Designing a minibinder against LolD

The target is the lipoprotein-releasing system ATP-binding protein LolD: MSTVLKLCNVSKRYSEQQNCVFSDVNLEIFKGEFVALIGNSGAGKSTLLHIAGLLEVPSQGKVIINNVQCSPESDKVRTKMRRSFLGFVYQSPNLLHELTVLENVMLPLRIAGNSFSQAKHQAIVTLCEVGLEGKVNQHISTLSGGEKQRVAFARAIVNHPNLLLADEPTGSLDPQMSETIFSIMYQNVKSKNLAALVATHNLALAKKADAVIELRNGILSKVDL

The starting binder, and first lead, has 63 residues: VDLEKMYAAADRVDEYIFQLELERGSNWLNVKKVAEIERELKEAAKELKEIWDIIEEELRRRQ

The two are predicted to dock like this:
């Protein structure tokens, strides 16, 4: 099995007078594995995703992605590793309203140095994979919430990352659209052989993941739903 | 070179997006800081779009 994400004895505390958000967290996620992270609001799911996503440094422990220690490391090193290895889908899609749908998805490829033609081609292919081929030239303002999340997902995977991280990617969507977006994400994780860690409070969707882990009372554990 | 300016603008956009997510996901939500980052992101995105359009027009003319 090929490990993509490994957390080694990861702890996070924001002050010495407070308990850790979590402590001694160990996790491995393999290529093609879609892992759901559940837990109550405020349990530390976003903190764990931020540490795995190299946005925050752990208080103790290490983050290893593709067998490279990526954290703790300097801001510069972590930024380089994020761009090389990771795709992100946030609760708010953070689309650039100054760019079209197509331009938003092209951005990671242009940053990586791909030509306009290469970036356009790959972005169109990826938008087709999320069912938005008919909207590539649309402005972001014309999209529904579900369409915005599909654009954000396309942008997250367009450059073929090794690890997909998502924080409540369907949290603002109705149940039918939530299931649709989750299915698109799951199918693409499988077809592209990505590792994925997806935080959700929706247990029905979490049951469809390959594995479910729960963050509760500062402890991360595997659970059966 | 215009390409280097484009990459620099894109780097700032990426950095502001990551900073925004860090602030939004923290236990200490700072509404004023989030609004400041959003303004900076908007300005960086406008600059990126302007440079992007110039470079694409030059490439079109050479074809």
């Amino acid at each position: 099995m090929s490990t993509v994400l490994k957390l080694c004895n990861v702890s996070k505390r924001y002050s010495e007078q407070q308990n850790c958000v979590f402590s001694d967290v160990n996790l491995e996620i393999f290529k093609g594995e879609f892992v759901a992270l559940i837990g109550n609001s405020g349990a530390g799911k976003s903190t764990l995703l931020h540490i795995a996503g190299l946005l925050e440094v752990p208080s103790q422990g290490k983050v290893i992605i593709n067998n490279v220690q990526c954290s703790p490391e300097s801001d510069k090193v972590r930024t380089k590793m994020r761009r090389s290895f990771l795709g992100f889908v946030y609760q708010s899609p953070n689309l650039l309203h100054e760019l079209t749908v197509l331009e938003n998805v092209m951005l990671p490829l242009r940053i990586a140095g791909n030509s306009f033609s290469q970036a356009k081609h790959q972005a169109i292919v990826t938008l087709c994979e999320v069912g938005l081929e008919g909207k590539v030239n649309q402005h972001i303002s014309t999209l529904s919430g579900g369409e915005k999340q599909r654009v954000a997902f396309a942008r997250a995977i367009v450059n073929h990352p090794n690890l997909l991280l998502a924080d409540e990617p369907t949290g603002s969507l109705d149940p039918q659209m939530s299931e649709t977006i989750f299915s698109i994400m799951y199918q693409n994780v499988k077809s592209k052989n990505l590792a994925a860690l997806v935080a959700t409070h929706n247990l029905a969707l979490a049951k469809k993941a390959d594995a479910v882990i729960e963050l509760r009372n500062g402890i991360l554990s595997k659970v059966d739903l | 070179v215009d390409l280097e300016k484009m990459y620099a603008a894109a780097d700032r956009v990426d950095e502001y997006i990551f900073q925004l997510e860090l602030e939004r996901g923290s236990n200490w939500l700072n509404v004023k800081k989030v609004a400041e980052i959003e303004r900076e992101l908007k300005e960086a995105a406008k600059e990126l779009k302007e440079i992007w359009d110039i470079i694409e027009e030059e490439l079109r003319r050479r074809q």

The site combines hydrophobic target residues, including L96, L107, I111 and F116, with charged ones such as R83, E103 and R110. Two binder helices lie against it. Every structure and effect here comes from computing and comparing models, not from measurement.

1. Judge the A10V mutant: does predicted binding drop? Yes, it drops. In the binder's first helix, A10 rests against target I111, and with valine no reliable binding arrangement emerges. The branched side chain may crowd this spot or suit the helix less well.

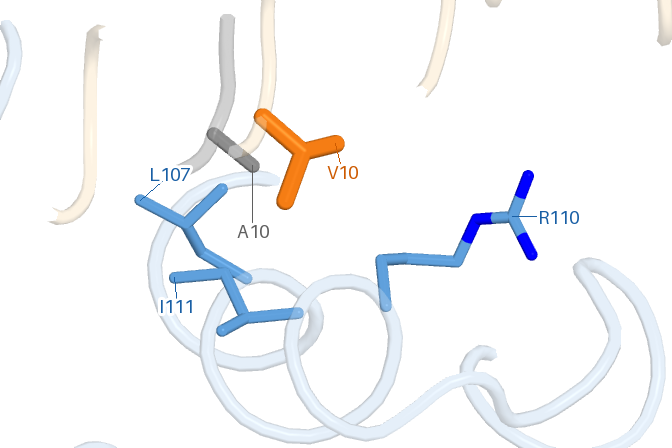
A10V beside target L107, R110 and I111, with the old side chain gray, the new one orange and target residues blue. Each close-up shows one of several predicted models, with close polar atoms joined by dashes; the text counts only contacts that most of the models share.

2. Relative to the current lead, is F18W + L20Q predicted to bind more tightly or more loosely? More loosely. Binder F18 nestles against target L55, R82 and F88, while binder L20 grazes target N94. The mutant's placement is uncertain. Tryptophan may be too bulky, but the two changes cannot be separated.

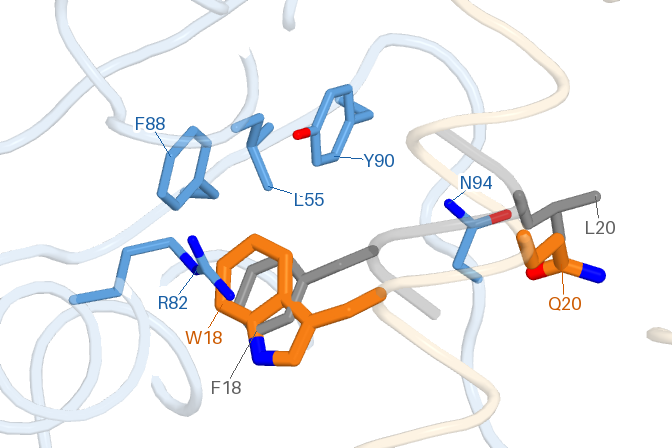
F18W + L20Q with target L55, R82, F88, Y90 and N94.

3. What is the expected effect of K49V? It is expected to diminish binding. From the second helix, binder K49 lies against target L99 and forms a salt bridge with target E103. Valine lacks both reach and charge, which may explain why no dependable fit is found.

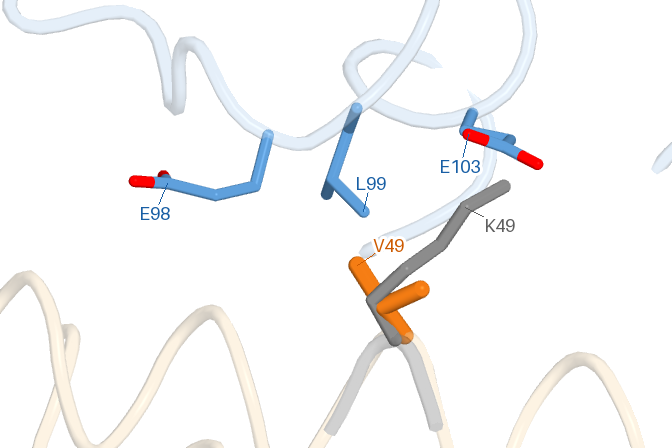
K49V with target E98, L99 and E103.

4. Consider D14K + G25R: does modelled binding fall? Yes, it falls. Binder D14 pairs with target R83, and binder G25 skims target H50. The mutant cannot be placed reliably. Lysine could repel R83, though the bulky new arginine could also be responsible.

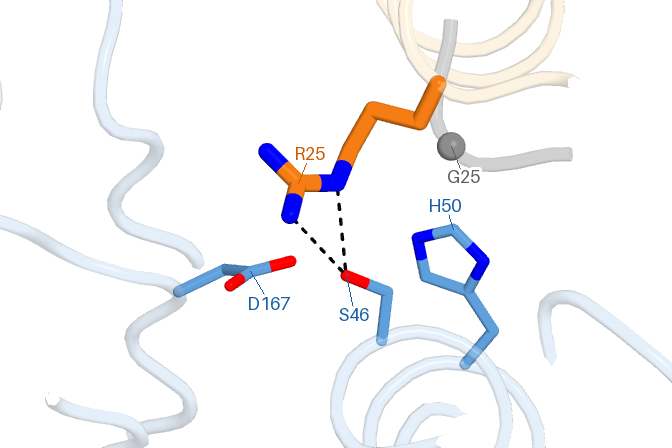
G25R with target S46, H50 and D167.

5. Is V31G a tighter or a looser binder than the current lead? Neither; predicted affinity is about the same. Neither residue keeps a target contact from this second-helix position. Elsewhere, binder E21 switches its hydrogen bond from target N94 to H50 and approaches the like-charged target D167. The change is not kept.

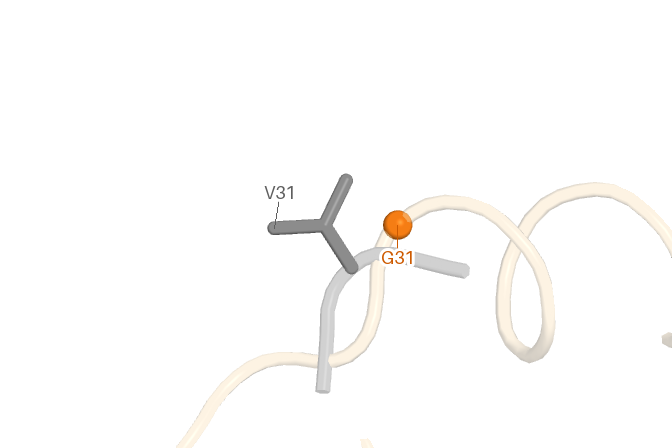
V31G, with no target residue near enough to draw.

6. What should E21D do to binding? It is predicted to weaken it. Binder E21 leans on target Y90 and hydrogen-bonds to target N94. Aspartate keeps the charge but is one carbon shorter, and the complex becomes uncertain, suggesting that reach matters.

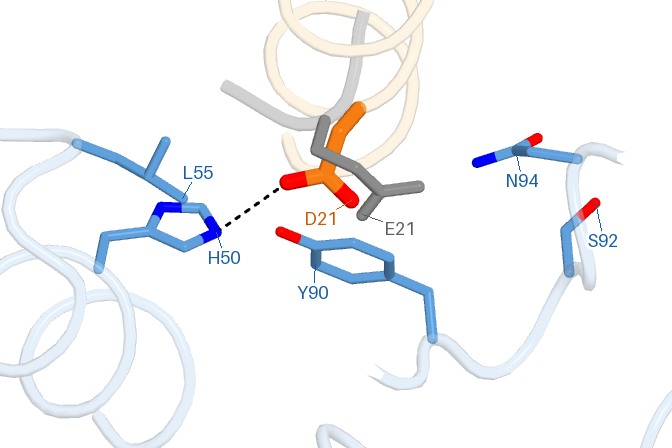
E21D with target H50, L55, Y90, S92 and N94.

7. Judge D14Q + E56Y: does computed binding drop? Yes, it does. Glutamine removes the charge that pairs with target R83. Tyrosine replaces a binder glutamate that touches target F116 and sits near the negative target E103. No trustworthy fit results, and although the lost salt bridge is a plausible cause, either change could contribute.

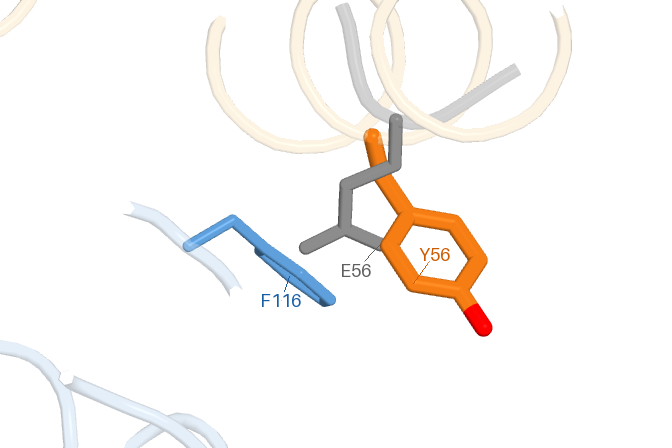
E56Y with target F116.

8. Against the current lead, is Y7L tighter or looser? Neither, by prediction. Binder Y7 meets target R110 and G113, whereas leucine meets target I111, and binder L48 gains contact with target L107. These exchanges may roughly cancel, and the lead stays unchanged.

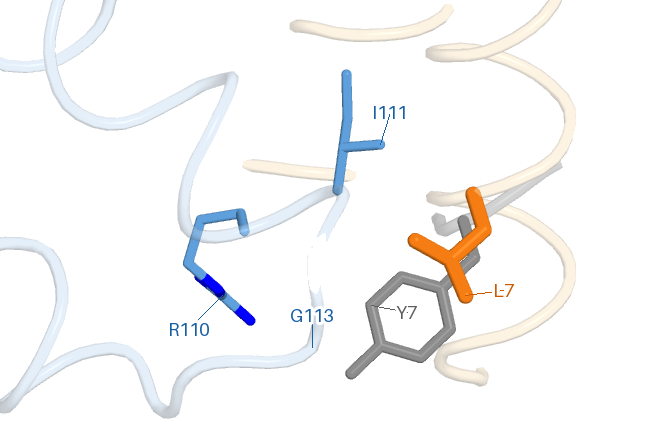
Y7L with target R110, I111 and G113.

9. What effect is expected from W28I? Essentially none on binding. In this binder loop, neither tryptophan nor isoleucine makes a lasting target contact, so there seems little to gain or lose in this arrangement. W28 stays.

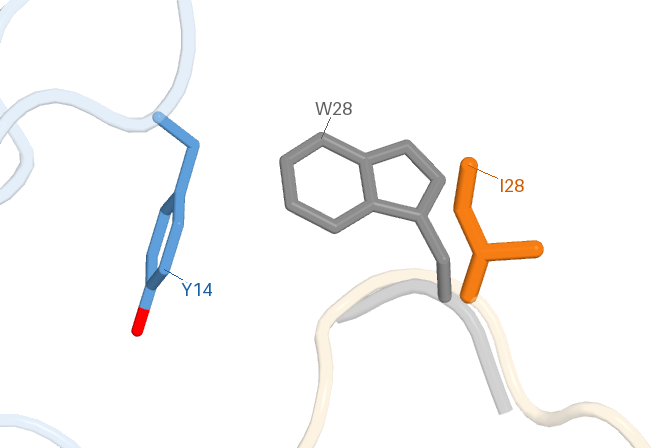
W28I with target Y14.

10. Take D14E: does predicted binding drop? No, it climbs. Glutamate preserves the salt bridge with target R83 and also touches target I111, probably thanks to its extra carbon. Binder E21 again trades target N94 for H50 and nears target D167, but a similar switch brings no benefit in V31G. D14E becomes the current lead.

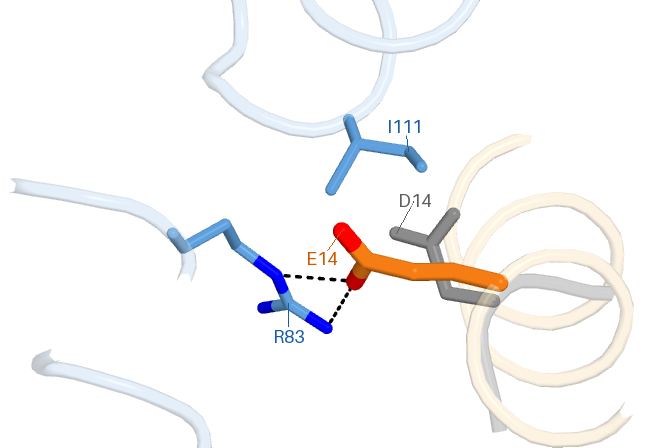
D14E with target R83 and I111.

11. Is A45N modelled as tighter or looser than the current lead? Far looser. Binder A45 sits against target L96 and E98, and the asparagine mutant finds no convincing position. A larger, polar side chain probably fits poorly where the second helix approaches so closely.

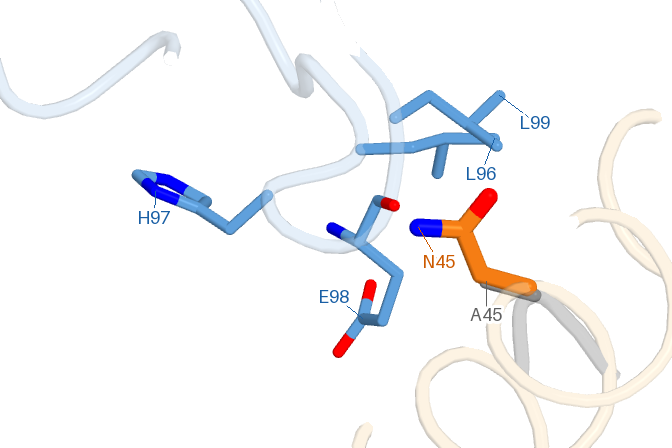
A45N laid onto the earlier design's pose, with target L96, H97, E98 and L99.

12. What is the expected effect of D11E + G25A? It is expected to enhance binding greatly. Binder E11 retains the salt bridge with target R83 and now also packs against it. Binder A25, like the glycine, only brushes target S46 and H50, though alanine may steady the helix. Neither change can be credited alone, and both join the current lead.

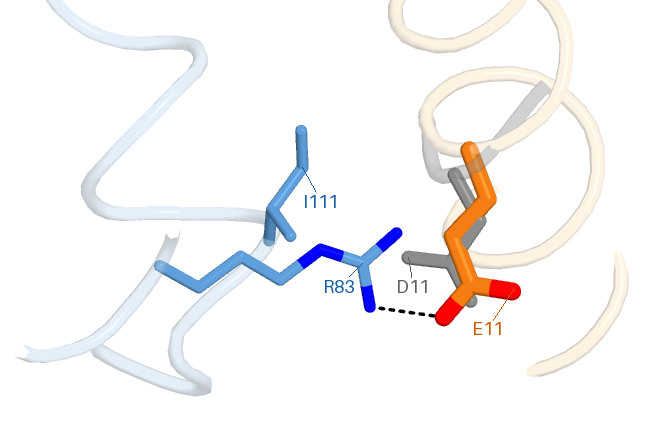
D11E with target R83 and I111.

13. Judge A45G: does modelled binding drop? Yes, it drops. Binder A45 presses on target E98, which glycine hardly reaches, although binder K46 picks up a contact there. Together with A45N, this suggests that alanine fills a small space while supporting the helix.

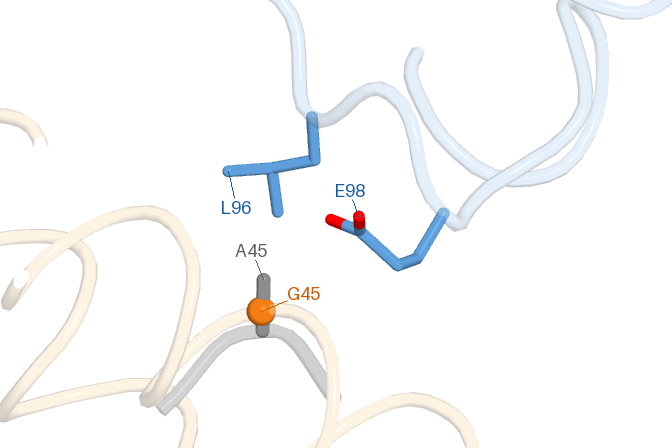
A45G with target L96 and E98.

14. Compared with the current lead, is L48F predicted to be tighter or looser? Looser. Binder L48 lightly touches target L99 and L107, while phenylalanine packs against both and target R110. Binder V13 gains target L107, and binder K49 shifts its packing from target E98 to E103. The added contacts do not explain the loss.

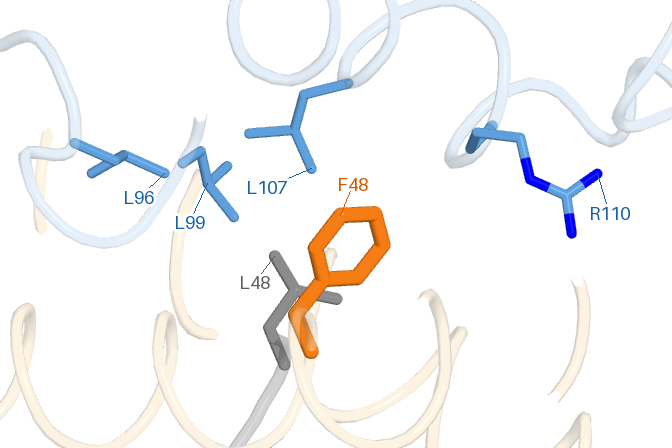
L48F with target L96, L99, L107 and R110.

15. What should L22H do to binding? It is predicted to diminish it sharply. Binder L22 lies against target H50 and E56. Histidine keeps the latter contact and adds a hydrogen bond to it, but loses H50. Binder E21 also leaves target H50 and D167 to bond with N94. The new polar contact seems a poor substitute for leucine's packing.

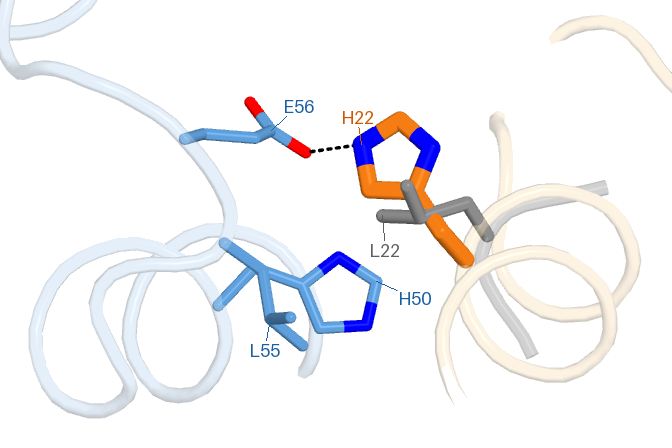
L22H with target H50, L55 and E56.

16. Consider M6Q: does computed binding fall? No, it rises greatly. Binder M6 rests on target R110, whereas glutamine holds no steady contact and the binder shifts. Binder E14 now packs against target L107 and R110, forming a salt bridge with the latter. Binder Y7, A10 and E11 lose their packing on target R110, I111 and R83, respectively. Removing methionine may free R110 for its new partner. The change is kept.

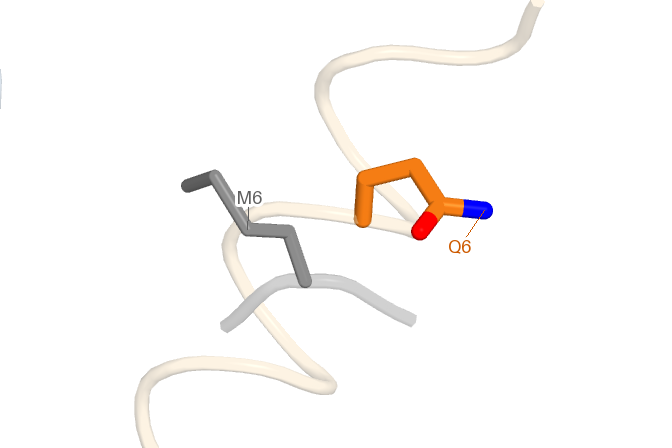
M6Q, with the old binder laid onto the new pose and no target residue near enough to draw.

The best design is M6Q + D11E + D14E + G25A, predicted to bind far better than the start, with a confidently modelled interface: VDLEKQYAAAERVEEYIFQLELERASNWLNVKKVAEIERELKEAAKELKEIWDIIEEELRRRQ

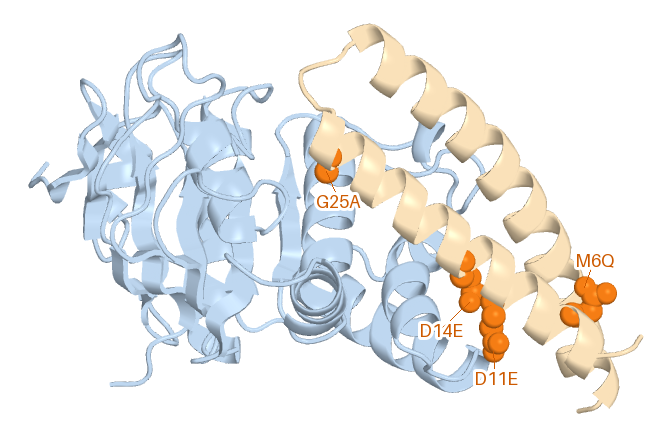
The final complex, with the target pale blue, the binder pale orange and side chains that differ from the start as orange spheres.

On the binder's first helix, the predictions favor long acidic side chains facing the target's arginines. In the final arrangement, binder E14, E15 and E21 pair with target R110, R83 and R155, respectively. Hydrophobic packing accompanies them: binder F18 on target R83 and I111, binder L22 on target R82, and binder A25 on target L55. The binder's loop residue W28 now engages target S46, H50 and E56, so its earlier tolerance of change may no longer hold.

On the second helix, the favored design has a small A45 against target L96 and E98, and a long, positive K49 pairing with target E103. Binder W52, never varied, spreads its aromatic ring across target E103, M106, L107, R110 and F116. Binder K42 and E56 add salt bridges to target E98 and K120.

Within the binder, the predictions favor glutamine over methionine at position 6 and keeping an acid at 14. They argue against shortening E21, or placing valine at 10 or 49, histidine at 22, asparagine or glycine at 45, or phenylalanine at 48.